# Side-chain replacements in a minibinder against a GNAT acetyltransferase

The target was an acetyltransferase (GNAT) family protein from Bacteroidota, possibly one domain of a larger chain. Its site combined a proline-rich loop, a strand near the N-terminus and one face of a helix.

Target sequence: MENIHFKIAETAQDFEDGKKLFEEYAASLYFDLGFQGFKNELAAISLQYQPPEGALLICIYNKEAVGCAGIRKLSENTAELKRLYVKPAFRRLKIGKELLALAIDTAKKLHYQYIRLDTVPGQEKAQELYHHLGFYTIDAYRHNPIAGTIYMEKKLID

Starting binder, 70 residues: MTFSERYLRALNAFKRAKAAGASAEEINRLRRRAWREWKAMVRDENRRSGKKSKLYLELSKSDSGAALLQ

Predicted starting complex, target first:
Amino acid sequence: MENIHFKIAETAQDFEDGKKLFEEYAASLYFDLGFQGFKNELAAISLQYQPPEGALLICIYNKEAVGCAGIRKLSENTAELKRLYVKPAFRRLKIGKELLALAIDTAKKLHYQYIRLDTVPGQEKAQELYHHLGFYTIDAYRHNPIAGTIYMEKKLID
Amino acid sequence: MTFSERYLRALNAFKRAKAAGASAEEINRLRRRAWREWKAMVRDENRRSGKKSKLYLELSKSDSGAALLQ
């Protein structure tokens, strides 16, 4: 892939790029993220997405931040994958698959035993990818008003 | 000690301090230590796998400027 690289957010600029991508993610949804406290998440993004408890992955294409994935602590042994997003213009470059693989590896390096996600109806390609990567369906682990939301988990340690 | 073992030790110190209700200053000191060890572990992985690896993660240089999280 030409001029594509992945980084972990460390600088103020990195987290500003992440905020913008999170805002684009939220704007792409047909529902509001208020039930997850999204406004507070944005205000504290560098605290919520920093090691050893979390991380924020950013994809750079030709010096532009075009995609992201967040790893956040859910509990002592379980991380959650949040805000996996790629700008529409860049979705045919397999960036989303790469971000997901990096997020799983990063959660392993952070020493979580499990990683969880939720996915809304209409995301069948993503759900197929999650199943292929060893995610299995679990009961809801948080309130989510979006009907048909599926919750998934992957074991990170052998 | 391997990089993974160094990071695990730093991580556990951080977790114990949080569980014990240590001061915010001590928790932040241990967080910064765990961060440094985590980055060392990632640098080692990057060296072994090379820049073309799908798992390569770019890190800022610790000596070239202040990172917001240091």

Initially, the binder's two helices covered the target's Pro51, Pro52 and Glu53 loop and the region from Lys109 to His111, while a binder loop ran along the target strand around Phe6.

All structures and binding effects described here were computed, and none was measured. Each round was built on and compared with the best design so far, called the reference, and replacements were carried forward only where stated.

## Round 1: Arg31Trp

Arg31Trp, in the binder's second helix, was predicted to impair binding severely. Arginine had formed a salt bridge with target Glu53. In a shifted pose, tryptophan lay against target Gln50, Pro51 and Pro52 and hydrogen-bonded to the Pro51 backbone. The added packing apparently could not make up for the lost charge pair.

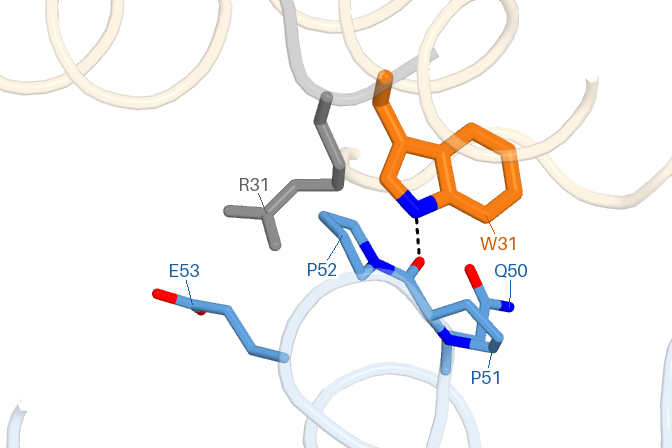
Arg31Trp beside target Gln50 to Glu53, with the old side chain gray, the new one orange and target residues blue. The close-ups each come from a single predicted structure, whose polar contacts are dashed; the discussion ignores those that don't recur across predictions.

## Round 2: Glu58Val

Predicted affinity hardly changed with Glu58Val in the binder loop. Valine traded a hydrogen bond to target His5 for packing and lost contact with target Lys7, but the backbone hydrogen bond to target Phe6 survived a shift in pose. This suggested that the main chain mattered more here than the side chain.

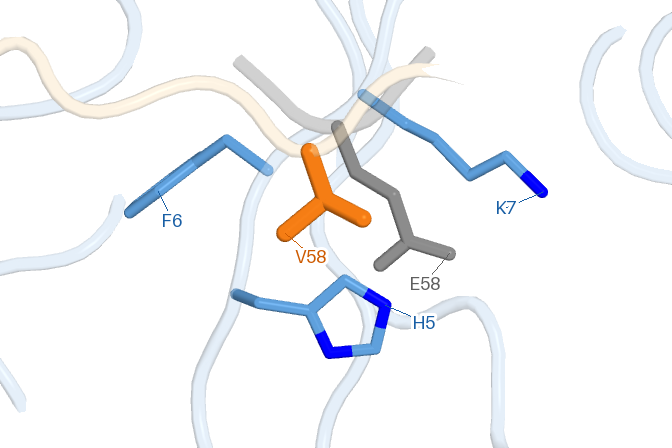
Glu58Val with target His5, Phe6 and Lys7.

## Round 3: Leu11Phe and Leu69His

Leu11Phe in the first helix and Leu69His near the C-terminus were together expected to reduce affinity. Binder Leu11 had touched target Pro52 and His111, whereas phenylalanine kept only Pro52, and binder Arg31 lost its salt bridge. Position 69 made no lasting contact in either form, so the bulkier ring was the likelier cause, though it was not tested alone.

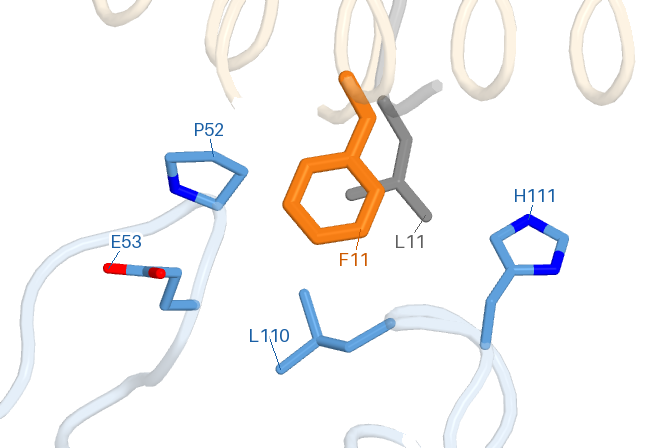
Leu11Phe among target Pro52, Glu53, Leu110 and His111.

## Round 4: Ser4Pro

Ser4Pro, early in the first helix, was predicted to be neutral. Serine had only grazed target His111, and proline made no stable contact as the pose shifted. Proline is often tolerated in a helix's first turn, which may explain the result.

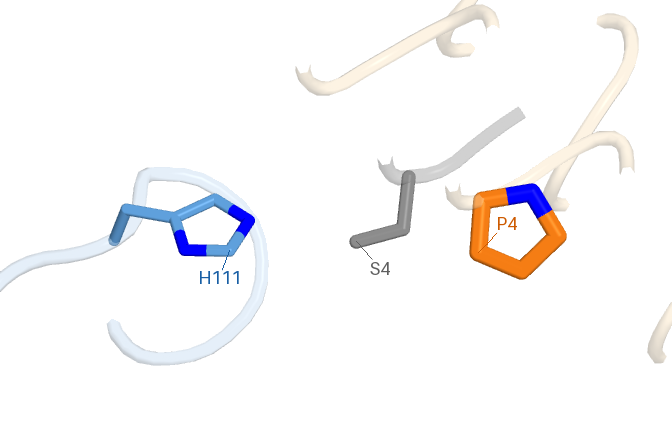
Ser4Pro near target His111.

## Round 5: Val42Pro and Ser60Ala

Combining Val42Pro in the second helix with Ser60Ala in the loop was predicted to be strongly deleterious. Valine had brushed target Lys109, and serine had made a backbone hydrogen bond to target Glu10. The variant could not be placed reliably, leaving its contacts unknown. Proline may have disrupted the helix, but its effect could not be separated from that of alanine.

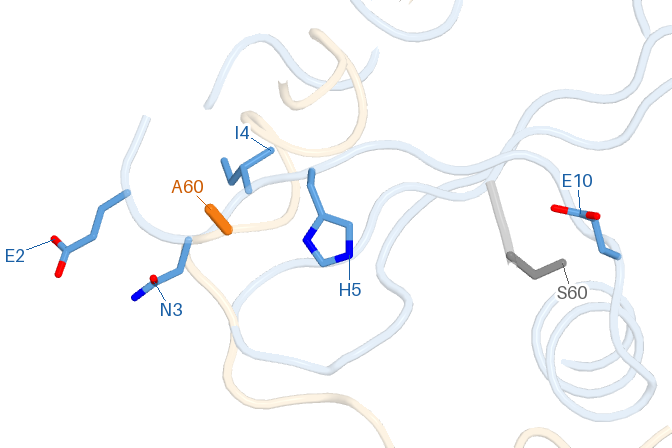
Ser60Ala, with the variant laid onto the earlier pose, near target Glu2 to His5 and Glu10.

## Round 6: Phe14Leu and Ser60Ala

Predicted affinity fell sharply when Phe14Leu, in the first helix, accompanied Ser60Ala. The phenylalanine ring had rested on target Pro52 and Glu53, and again no dependable pose emerged. Losing an aromatic face against proline was a plausible cost, although Ser60Ala, shared with the previous round, could also have been responsible.

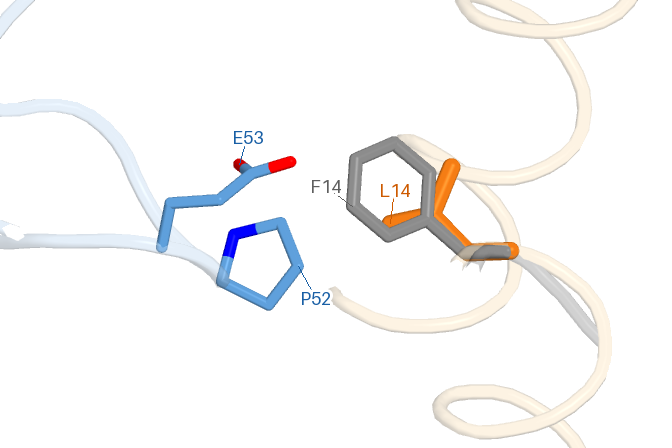
Phe14Leu beside target Pro52 and Glu53.

## Round 7: Phe14Tyr and Arg31Lys

The helical replacements Phe14Tyr and Arg31Lys were expected to reduce affinity greatly. In a shifted pose, tyrosine stayed on target Pro52 and hydrogen-bonded to Glu53, while lysine lay against Pro52 without forming arginine's salt bridge. A positive charge alone seemed insufficient to preserve that pairing, perhaps because lysine is shorter or because tyrosine competed for the carboxylate.

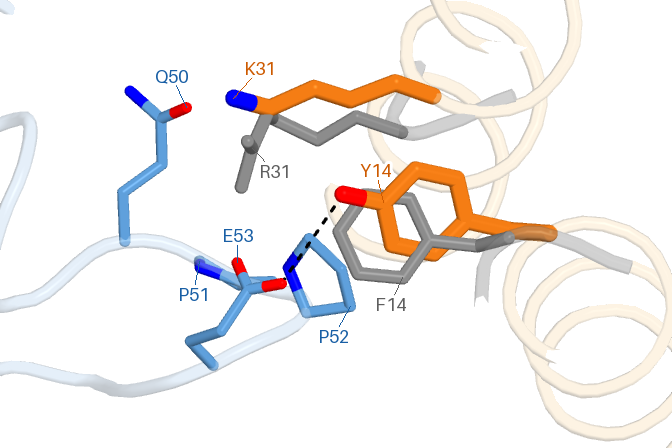
Arg31Lys and Phe14Tyr around target Gln50 to Glu53.

## Round 8: Trp35Thr

Trp35Thr, in the second helix, was predicted to be highly deleterious. Tryptophan had spanned target Glu10 and Pro51, but threonine scarcely reached target Pro51 and Pro52, and the binder adopted a different pose. The broad indole ring probably helped to seat the helix.

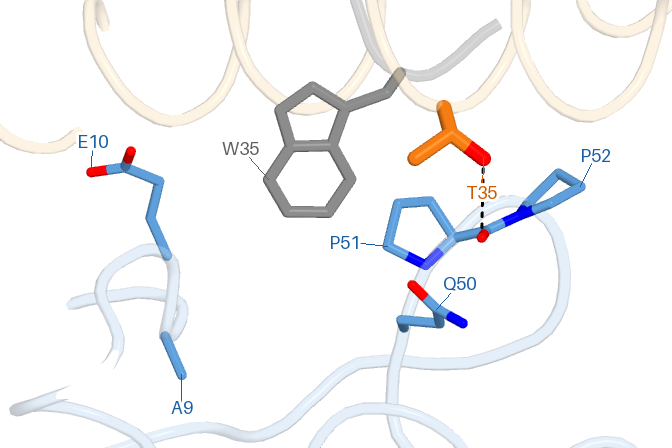
Trp35Thr with target Glu10, Pro51 and Pro52.

## Round 9: Trp38Phe and Lys54Ser

Trp38Phe in the second helix, together with Lys54Ser in the loop, was predicted to improve binding. Phenylalanine retained tryptophan's contacts with target Ile8, Lys109 and Leu110 and added Pro51, while serine gave up lysine's contact with target Glu98. The pose shifted, and binder Arg43 gained a salt bridge to target Glu10. The smaller ring may have fitted this largely hydrophobic patch better, but neither replacement was isolated. Both entered the new reference.

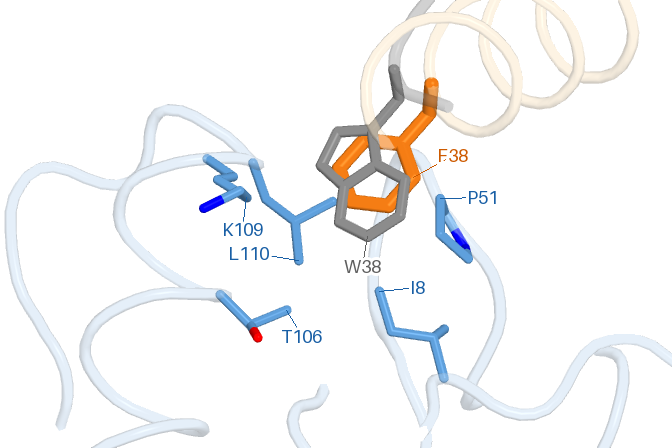
Trp38Phe among target Ile8, Pro51, Lys109 and Leu110.

## Round 10: Leu55Arg

Predicted affinity rose with Leu55Arg in the loop. Leucine had rested on target Ile8 in the reference, whereas arginine formed a salt bridge with target Asp105. As the pose adjusted, binder Trp35 reached target Ile8 and binder Met41 regained target Lys109, although the bridge from binder Arg43 disappeared. A long, positive side chain probably suited the acidic spot on the target helix. This design became the reference.

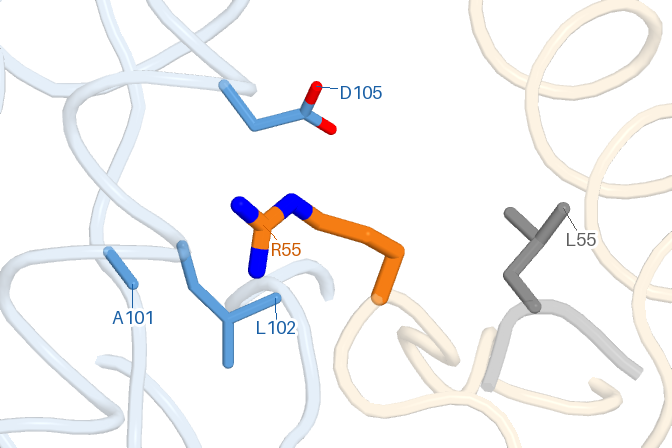
Leu55Arg near target Ala101, Leu102 and Asp105, with the old binder laid onto the new pose.

## Round 11: Lys18Tyr and Ser54Tyr

Lys18Tyr in the first helix and Ser54Tyr in the loop were predicted to impair binding greatly. Lysine had paired with target Glu53, despite lying near the like-charged target Lys73, and its replacement found no lasting partner. Position 54 only skimmed the target before and after, so the missing salt bridge was the more likely explanation.

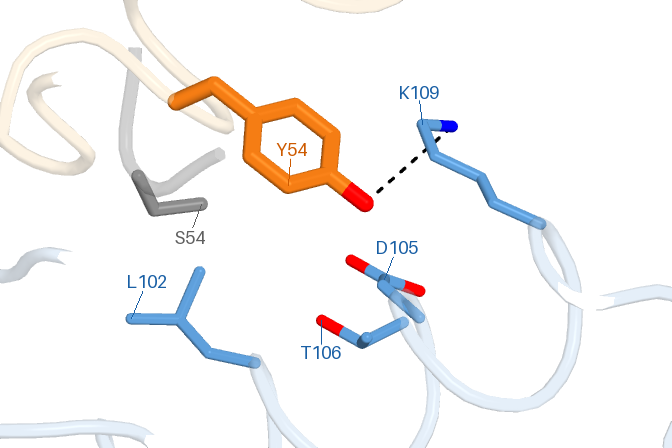
Ser54Tyr near target Leu102, Asp105, Thr106 and Lys109, with the old binder laid onto the new pose.

## Round 12: Glu58Tyr and Ala67Ser

The loop replacements Glu58Tyr and Ala67Ser were expected to leave affinity essentially unchanged. Tyrosine lay along target His5, Phe6 and Lys7 and preserved the backbone hydrogen bonds to target Phe6 and Ile8. Serine touched target Glu10, where alanine had touched Thr11 and Ala12. As with valine, backbone pairing at position 58 appeared to tolerate a different side chain.

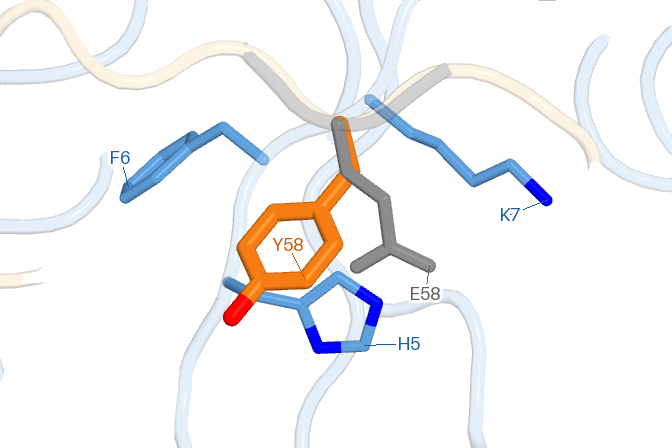
Glu58Tyr alongside target His5, Phe6 and Lys7.

## Round 13: Ala34Val and Phe38Ala

With Ala34Val and Phe38Ala in the second helix, predicted affinity fell steeply. Valine kept position 34 on target Pro52, but alanine at 38 lost the ring's contacts with target Ile8, Pro51, Lys109 and Leu110, and the pose shifted. Leaving that patch unfilled was probably costly, though crowding by valine could not be excluded.

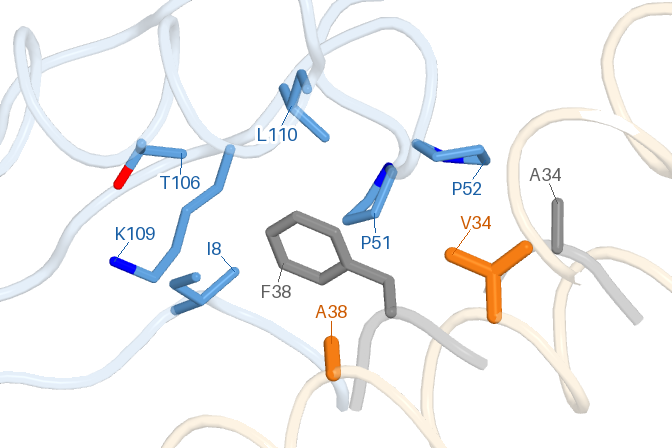
Phe38Ala and Ala34Val with target Ile8, Pro51, Pro52, Lys109 and Leu110.

## Round 14: Lys39Asn

Lys39Asn, in the second helix, was predicted to be neutral. Asparagine exchanged lysine's salt bridge to target Glu10 for a hydrogen bond and packing with the same residue. An uncharged polar partner may have sufficed, although the binder took a different pose, which made that reading less secure.

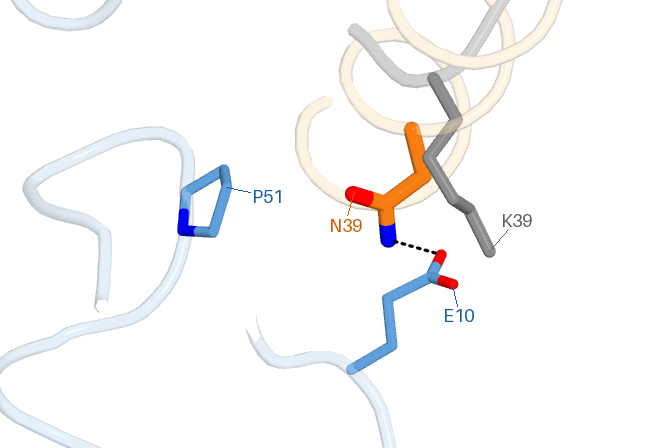
Lys39Asn near target Glu10 and Pro51.

## Round 15: Tyr7Ala and Phe38Gln

Tyr7Ala in the first helix, paired with Phe38Gln in the second, was predicted to be strongly deleterious. Alanine lost tyrosine's packing against target Pro52, Leu110 and His111, and glutamine retained only target Lys109. The pose moved, and binder Arg55 lost its salt bridge. Polar glutamine probably suited the hydrophobic patch poorly, but the loss of either ring could have contributed.

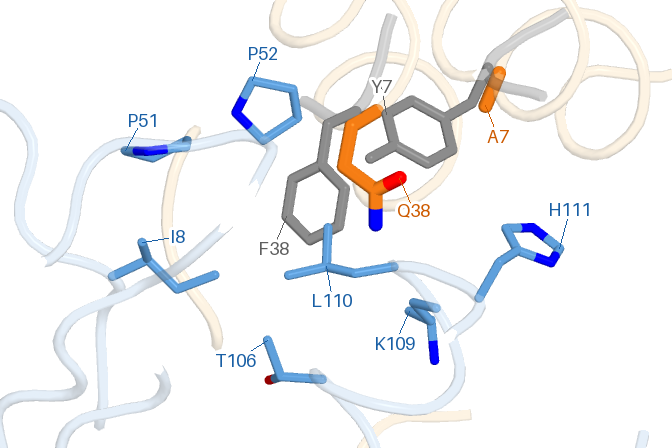
Phe38Gln and Tyr7Ala with target Ile8, Pro51, Pro52 and Lys109 to His111.

## Round 16: Lys15Pro and Glu45Tyr

Lys15Pro in the first helix and Glu45Tyr in the second were expected to reduce affinity sharply. In the reference, lysine had paired with target Glu76 and glutamate with target Lys109. Proline made no stable contact, while tyrosine merely leaned on Lys109. Binder Phe14 and Lys18 also lost target Glu53, so helix distortion by proline may have compounded the missing charge pairs.

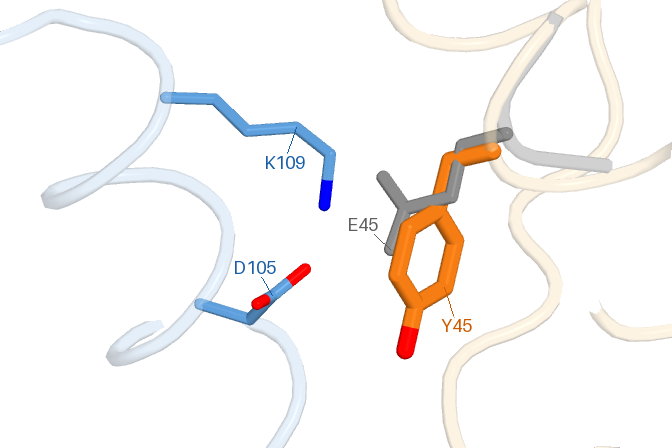
Glu45Tyr beside target Asp105 and Lys109.

## Round 17: Phe14Met and Arg31Asp

The helical pair Phe14Met and Arg31Asp was predicted to impair binding severely. Methionine kept target Pro52 but lost Glu53, while aspartate gave up the salt bridge and only grazed the target prolines. The shifted pose also separated binder Arg55 from target Asp105. A negative charge near target Glu53 was probably unfavorable, although methionine's share remained unknown.

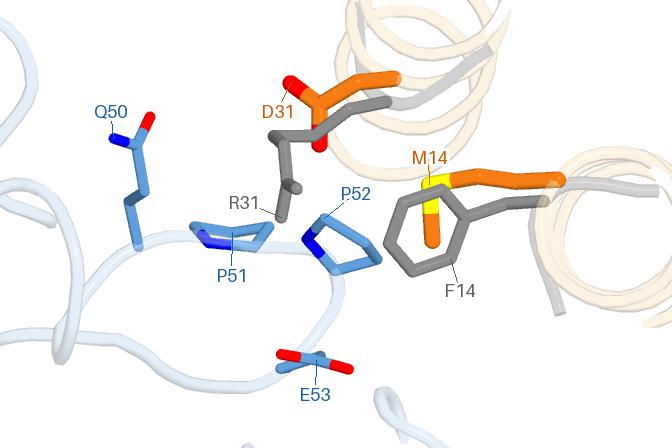
Phe14Met and Arg31Asp around target Gln50 to Glu53.

## The final design: Trp38Phe, Lys54Ser and Leu55Arg

The best design overall came from round 10 and carried Trp38Phe, Lys54Ser and Leu55Arg. It was predicted to bind far better than the starting design, and its interface was modelled with confidence.

Final sequence: MTFSERYLRALNAFKRAKAAGASAEEINRLRRRAWREFKAMVRDENRRSGKKSSRYLELSKSDSGAALLQ

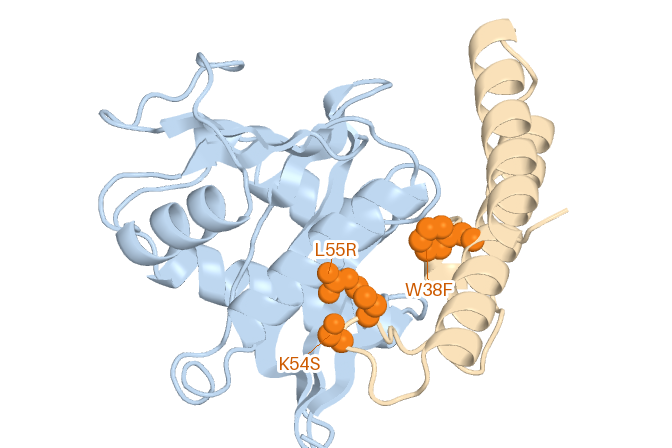
The final complex, with the target pale blue, the binder pale orange and the side chains from Trp38Phe, Lys54Ser and Leu55Arg as orange spheres.

## What this target wanted from a binder

The predictions favored large hydrophobic side chains over target Ile8, Pro51, Pro52 and Leu110. Binder Trp35 had the most direct support. At position 38, designs with an aromatic ring fared much better than those with alanine or glutamine, and the best carried phenylalanine. Binder Tyr7, Leu11 and Phe14 completed this surface, although they, like position 38, were changed only in paired replacements.

Around that core, the predictions favored complementary charges: binder Arg31 and Lys18 facing target Glu53, and binder Arg55 facing target Asp105. Less direct evidence supported binder Lys15 opposite target Glu76 and binder Glu45 opposite target Lys109. Position 58 accepted varied side chains while its backbone paired with the target strand, and positions 4 and 39 tolerated the replacements tried.

The changes to avoid, according to the predictions, were replacing the central rings with small or polar groups, giving up a salt bridge to target Glu53 even for extra packing, and probably placing proline in the body of either binder helix.